Target, a bacterial IclR-family transcriptional regulator: MKEGSVRAVERAKRILKTFTRDDYKLSLSEIAERSGLPVTTTLRLIRTLEELDLLKLNEDKTYSLGNQVYLLGSIAKAHFRPQQVIYPYMKTIRDQTKEAVSLYGVENEERVCFEHVESLLTMRCVMRVGDRAPLWAGAGGKALLAFLGEDAIEREIAKAHPITPTTIYKREELLRNLAEIRVLGYAISWGEREEGIFSIAVPIFDRHGKILFSFSVAGPATRFTEEIGMSLIPEIQRMCEEITMQL

Starting design, a 70-residue minibinder: SRVDERYERFAERLVRDLKRDPEKLPRLAEKLVEIAESGDREYLERVLEALKRRGKEGRELYEVVRELLS

A model of the two together, with the target as the first chain:
């Protein structure tokens, strides 16, 4: 915490960040533990956050994010230019393939979903805005990881482990795969995170060549085959170049 | 081994990209040289041998990479 910061605001942020998609209801003690704050401090901040409708007290005495978080998030989303530029391209590919299309970026050394356009078919892979995953497994993450610095790549490779029988996790193999992705400009994955799912991903760069996002298409391998996925890559690469020019 | 299959698949994809867009050749060659610069010359050599066997586009890419490495 830097000198000159308003401590109460930073602590309020820490409390709000304890909520996740999977743990969307938390008790006072859970919030205190996850935020690393004393229980008495946590309670005082929670009372104020509840009064501001940034937190909501549930009947079972747990807390959830309040309606003001939703309203502020909606305003922020309406003015998030990269998402507004990219979303129509995502919808076009989803409409063409009927498969799920996701936009991923990097936050805190993780793959984070910034936007998702759902498959029009029977769904088996659920992806939601805010979902996190390792960078080193799957097409979406590796399309980002391949273009990060050497130190970041080495840190992520050290974490790699088998998730499925097809996960690429051994250092030499993963480094070679990332090098191939840098040459080709796209990544593919045969069930590296979830068996039976085929995925492709194409990086999106800023105008200076810095990696910003990955544009990913994923679906059951029995219908979203390698042949279909590979046929889409040139069009998606052209879209990603157009996106770069508009950001 | 999976390594043997990997460089063959990589070479196949490179040739597919070149057939679709021949203008990519200089950029692909420069990026392939980066593999050697990162210290994996052995892997690059396997890819180059595979390219040499993959028709006109593979041979052209092979030759430009060899020129850049010399």
């Amino acid at each position: 915490m830097k000198e000159g910061s308003v401590r109460a605001v930073e602590r309020a942020k820490r409390i709000l960040k304890t909520f996740t998609r999977d743990d969307y209801k938390l008790s006072l003690s859970e919030i205190a533990e996850r935020s690393g704050l004393p229980v008495t401090t946590t309670l005082r901040l929670i009372r104020t956050l509840e009064e501001l409708d940034l937190l909501k007290l549930n009947e079972d005495k747990t807390y959830s994010l309040g309606n003001q978080v939703y309203l502020l998030g909606s305003i922020a989303k309406a003015h998030f230019r990269p998402q507004q530029v990219i979303y129509p391209y995502m919808k076009t590919i989803r409409d063409q393939t009927k498969e799920a299309v996701s936009l991923y970026g990097v936050e805190n050394e993780e793959r984070v979903c910034f936007e998702h356009v759902e498959s029009l078919l029977t769904m088996r892979c659920v992806m939601r805005v805010g979902d996190r995953a390792p960078l080193w497994a799957g097409a979406g993450g590796k399309a980002l990881l391949a273009f990060l610095g050497e130190d970041a790549i080495e840190r992520e490779i050290a974490k790699a482990h088998p998730i499925t029988p097809t996960t690429i996790y051994k250092r030499e193999e993963l480094l070679r795969n990332l090098a191939e992705i840098r040459v080709l400009g796209y990544a593919i994955s045969w069930g590296e995170r979830e068996e039976g799912i085929f995925s492709i991903a194409v990086p999106i760069f800023d105008r200076h060549g810095k990696i910003l996002f990955s544009f990913s298409v994923a679906g059951p391998a029995t219908r979203f085959t390698e042949e279909i996925g590979m046929s889409l890559i040139p069009e998606i690469q052209r879209m990603c170049e157009e996106i770069t020019m508009q950001l | 081994s999976r390594v043997d299959e990997r460089y063959e698949r990589f070479a196949e994809r490179l040739v597919r990209d070149l057939k679709r867009d021949p203008e990519k050749l200089p950029r692909l060659a420069e990026k392939l040289v980066e593999i050697a610069e990162s210290g994996d010359r052995e892997y690059l050599e396997r890819v180059l041998e595979a390219l040499k066997r993959r028709g006109k586009e593979g041979r052209e890419l092979y030759e430009v990479v060899r020129e850049l490495l010399s």

The site centers on the target's hydrophobic V183 and L184, flanked by charged E173, R176 and E180, with M230 and P234 on another helix. The binder meets it with three helices and a loop. All structures and changes in binding here come from computation, not experiment.

The first variant makes the binder edits V3Q in helix 1 and S38R in helix 2, where neither original residue holds a steady target contact. Predicted affinity increases, and both edits are kept. Q3 grazes the target's E172 and R176, while R38 lies against R182. The added contact may outweigh repulsion between the arginines, though neither edit is tested alone.

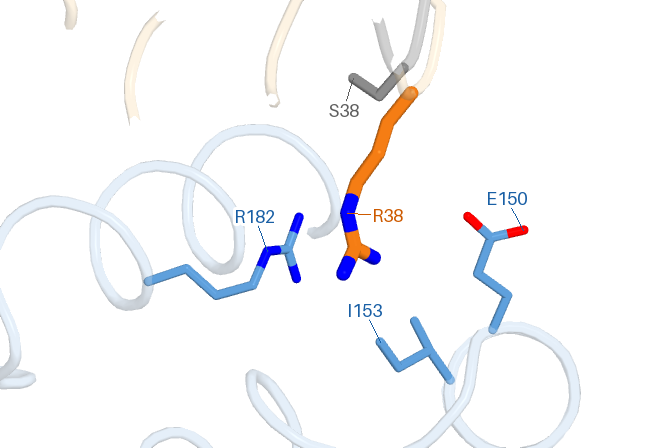
S38R beside target E150, I153 and R182, with the old side chain gray, the new one orange and target residues blue. Throughout, dashed lines are the polar contacts of just the one model drawn; the description keeps to bonds found in a majority of the models.

F10D replaces a helix 1 ring resting on the target's E180, V183 and L184, and E42I replaces a helix 3 glutamate that brushes R176. The variant is predicted to bind far worse than the best design so far. No reliable pose emerges, plausibly because aspartate removes hydrophobic cover and puts a negative charge beside E180.

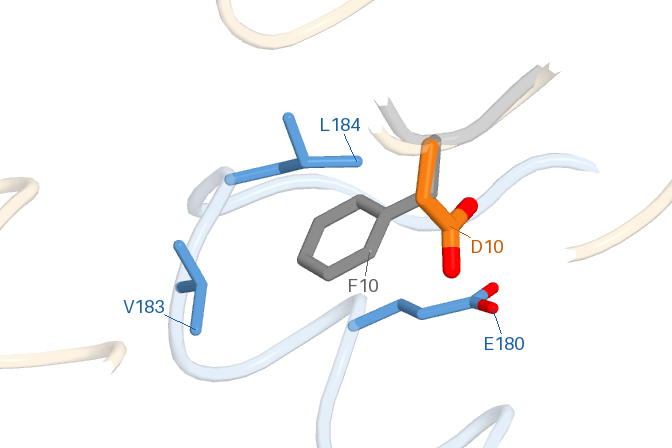
F10D, overlaid on the earlier pose, with target E180, V183 and L184.

In helix 2, E30R changes a residue with no lasting target contact, and K31R changes one that leans on the target's V183. Predicted affinity increases, so both carry forward. R30 stays off the target, while R31 keeps the packing and adds a hydrogen bond to the V183 backbone, making it the likelier contributor.

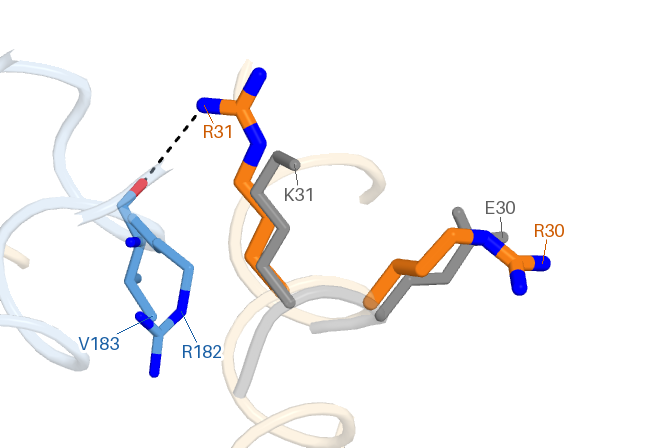
K31R and E30R with target R182 and V183.

R31L removes that arginine from the target's V183, while R38S reverts the residue lying against R182. Predicted affinity decreases sharply. L31 still touches V183 but its side chain cannot hydrogen bond, and S38 loses contact. Binder R6, D17 and K24 also lose polar links to target E173, Y186 and Q237, respectively, suggesting a shift across the interface.

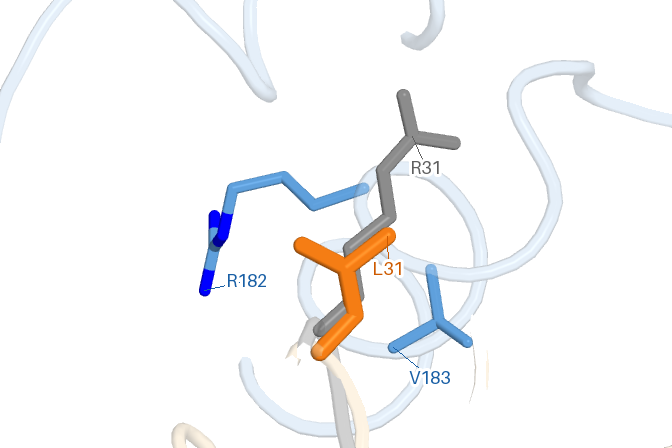
R31L with target R182 and V183.

The next variant pairs L14K with R20T in helix 1, where L14 sits against the target's L184 and R20 hydrogen bonds to the M230 backbone. It is predicted to bind much worse. The binder cannot be placed with confidence, and burying a charged lysine against L184 is a likely cause.

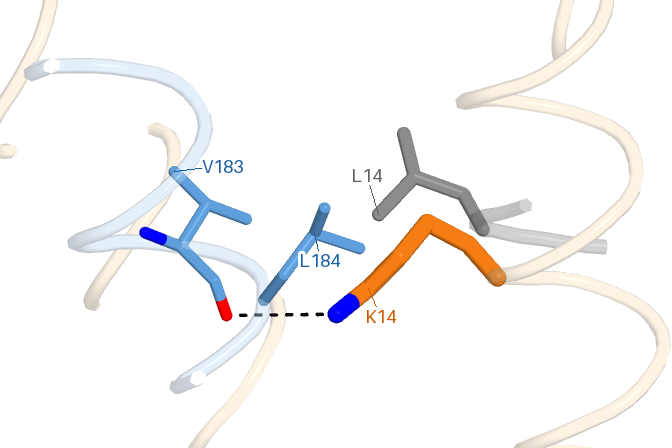
L14K with target V183 and L184.

R13N alters a helix 1 residue that contacts the target's L184 and I188 and forms a salt bridge with E226. Alongside it, Y43S removes a helix 3 ring that lies over R176 and E180 and hydrogen bonds to the latter. A large decrease in predicted affinity follows. N13 retains only L184, S43 just skims R176, and binder D40 loses its salt bridge to R176. Both replacements seem too short to span the original contacts.

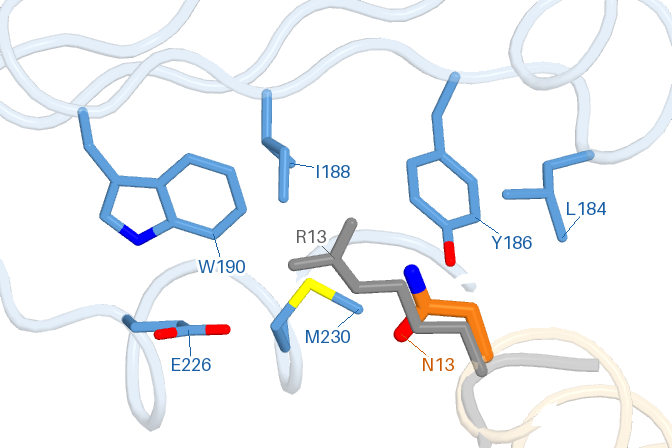
R13N with target L184, Y186, I188, W190, E226 and M230.

R31Y and Y43W change the binder's hydrogen bond partners for the target's V183 backbone and E180. Predicted binding is far worse, and no dependable pose is found. The new rings may fit poorly, and neither reproduces the original donor's geometry.

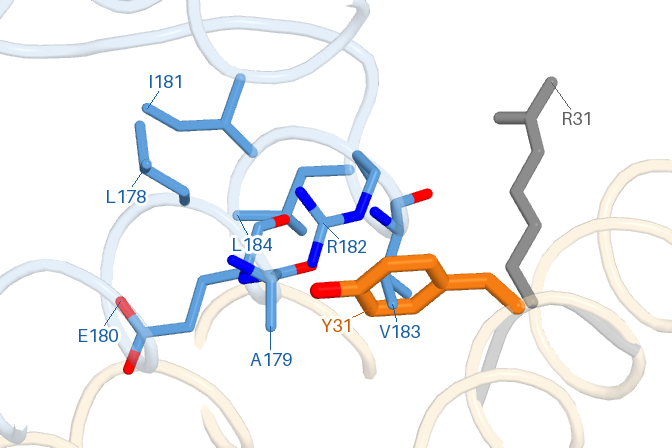
R31Y, overlaid on the earlier pose, with target residues L178 through L184.

R16L in helix 1 and L28F in helix 2 replace residues touching the target's M230 and V183, respectively. Predicted affinity is about unchanged, and the edits are not kept. L16 loses contact, F28 stays on V183, and binder R9 and I35 gain contacts with target W190 and A179, which may compensate. R31 loses its backbone hydrogen bond, so that bond appears dispensable here.

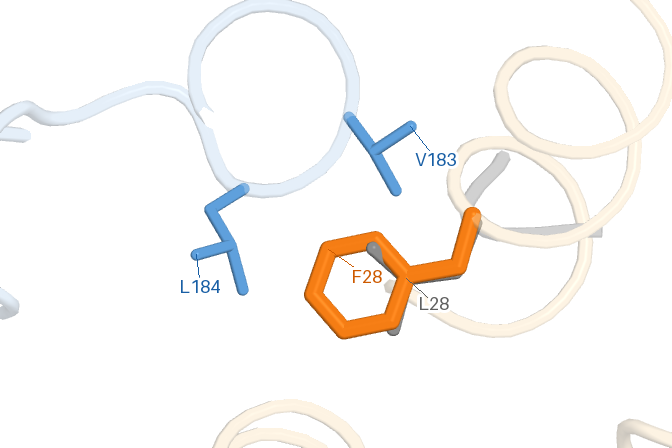
L28F with target V183 and L184.

L32F enlarges a helix 2 residue on the target's V183, and Y43F removes the hydroxyl that bonds to E180. This pair is predicted to bind much worse. F32 still meets V183, but F43 keeps only its packing against E180, and binder R2 and R6 lose their salt bridges to E173. The missing hydroxyl, the extra bulk or both could be responsible.

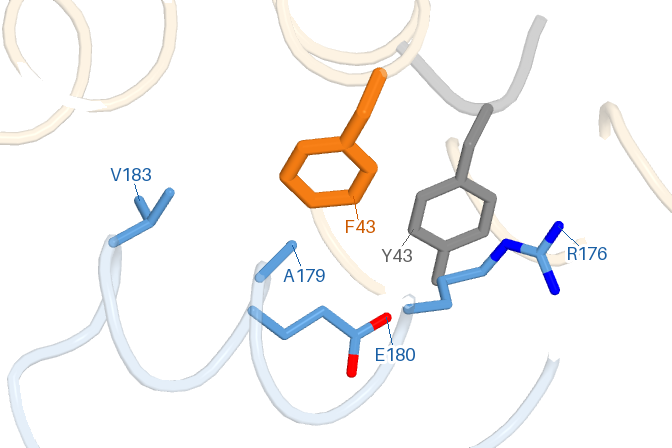
Y43F with target R176, A179, E180 and V183.

R20M replaces the arginine bonded to the target's M230 backbone, and D40Q replaces the loop aspartate paired with R176. Predicted affinity decreases. M20 now rests on P234 and Q40 on L175, while binder R2 and R6 lose their bridges to E173. The new packing probably does not repay the lost charge pairs.

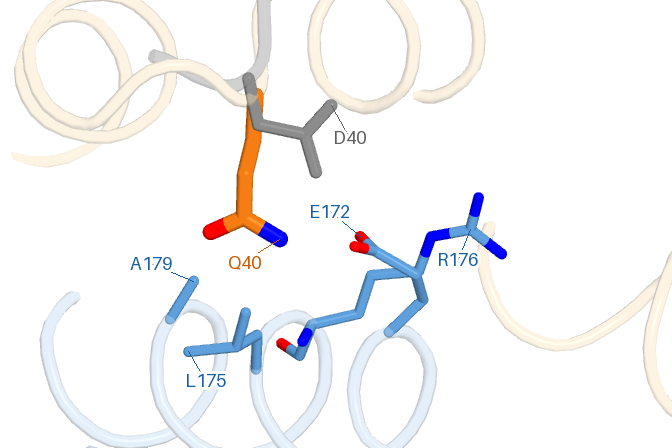
D40Q with target E172, L175, R176 and A179.

Y7A in helix 1 and E34Q in helix 2 change residues that make no consistent contact with the target. The variant is predicted to bind better and becomes the best design so far. Neither new residue engages the target, so direct contacts do not explain the gain. A small repositioning might: binder Q3 gains a hydrogen bond and E42 a salt bridge to the target's R176, while R20 moves from M230 to P234 and R2 lets go of E173.

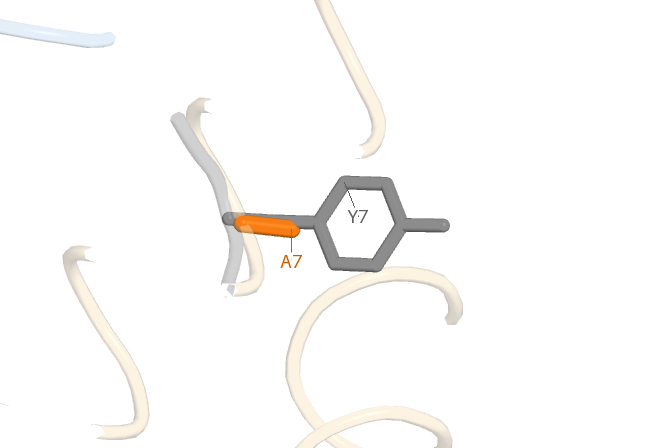
Y7A, with no target residue near enough to be drawn.

R31W and L32F put aromatic rings at neighboring positions that both touch the target's V183, with R31 also bonding to its backbone. Predicted affinity decreases greatly. No convincing bound arrangement remains, perhaps because two large rings crowd the valine.

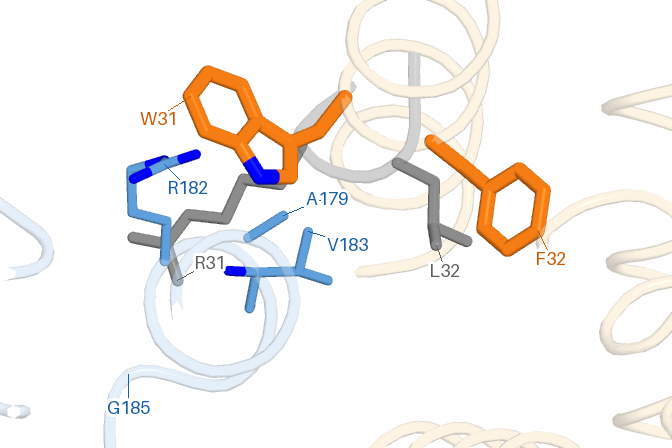
R31W and L32F with target A179, R182, V183 and G185.

F10T replaces the ring over the target's E180, V183 and L184, and R31N shortens the side chain reaching the V183 backbone. The result is predicted to bind far worse, with no trustworthy pose. As with F10D, losing the ring's broad hydrophobic surface is a plausible cause, although each comes with a second edit.

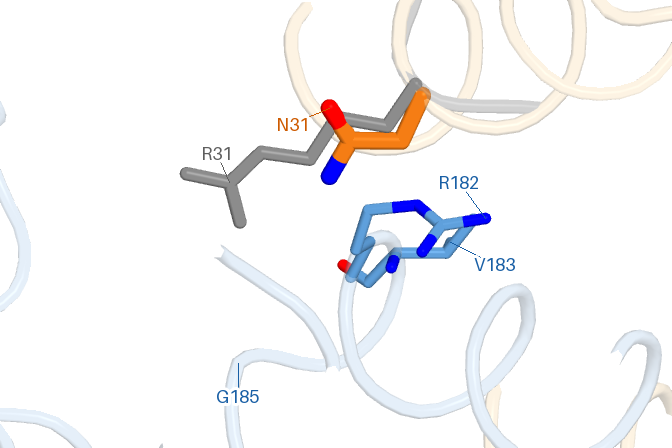
R31N, overlaid on the earlier pose, with target R182, V183 and G185.

R20Y and L32F change residues lying against the target's P234 and V183. Predicted affinity decreases steeply. Y20 holds on to P234, but F32 hardly reaches V183, and binder Q3, R6 and R38 lose interactions with target R176, E180 and R182. New salt bridges from binder R16 and R27 to target E227 and E241 apparently do not compensate. Every variant containing L32F fares badly, which casts suspicion on it without isolating it.

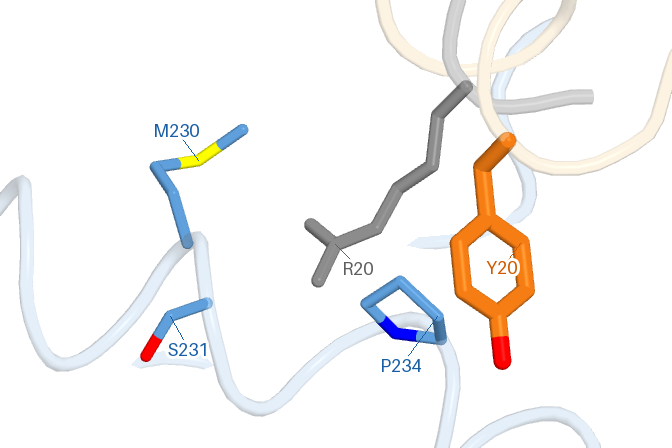
R20Y with target M230, S231 and P234.

Q3A removes a side chain that touches and hydrogen bonds to the target's R176, and R16K changes the residue on M230. Predicted affinity stays about level, and neither edit is adopted. A3 only brushes R176, K16 has no steady contact, and binder R20 leaves P234, suggesting that these peripheral contacts contribute little.

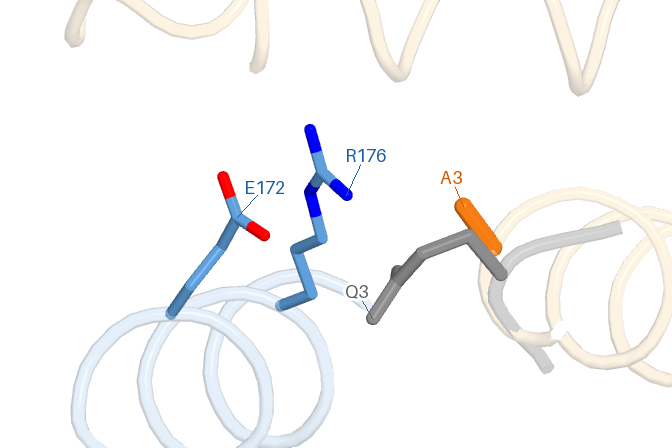
Q3A with target E172 and R176.

The best design overall carries V3Q, Y7A, E30R, K31R, E34Q and S38R. It has a confidently modelled interface and is predicted to bind far better than the start.

Final sequence: SRQDERAERFAERLVRDLKRDPEKLPRLARRLVQIAERGDREYLERVLEALKRRGKEGRELYEVVRELLS

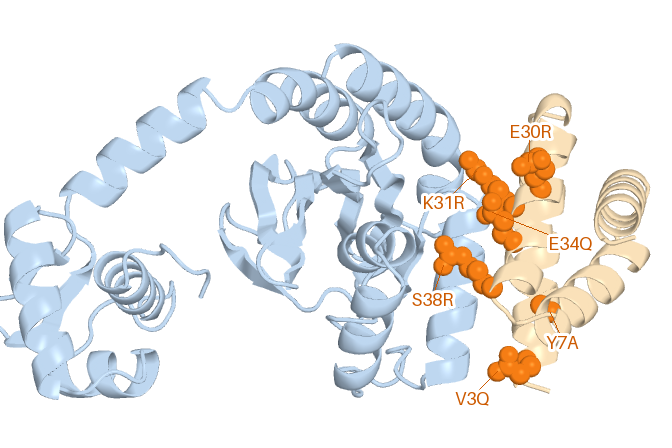
The final complex, with the target pale blue, the binder pale orange and side chains that differ from the start as orange spheres.

Against this target, the predictions favor close-fitting hydrophobic cover for V183 and L184: phenylalanine at binder position 10, leucines at 14 and 32, and the unedited I35 alongside. Around that core they favor long arginines at 13, 31 and 38, which lie against the target's L184, V183 and R182. The charged flank suits complementary partners, with binder R6 pairing with E173 and E180, the Y43 hydroxyl bonding to E180, and acidic D40 and E42 meeting R176. Binder positions 3, 16 and 28 appear more tolerant.

Because all edits come in pairs, preferences at single positions remain inferences. With that limit, the predictions argue against small or charged residues at binder positions 10 and 14, phenylalanine at 32, shortening R13, neutralizing D40, and replacing R20, R31 or Y43.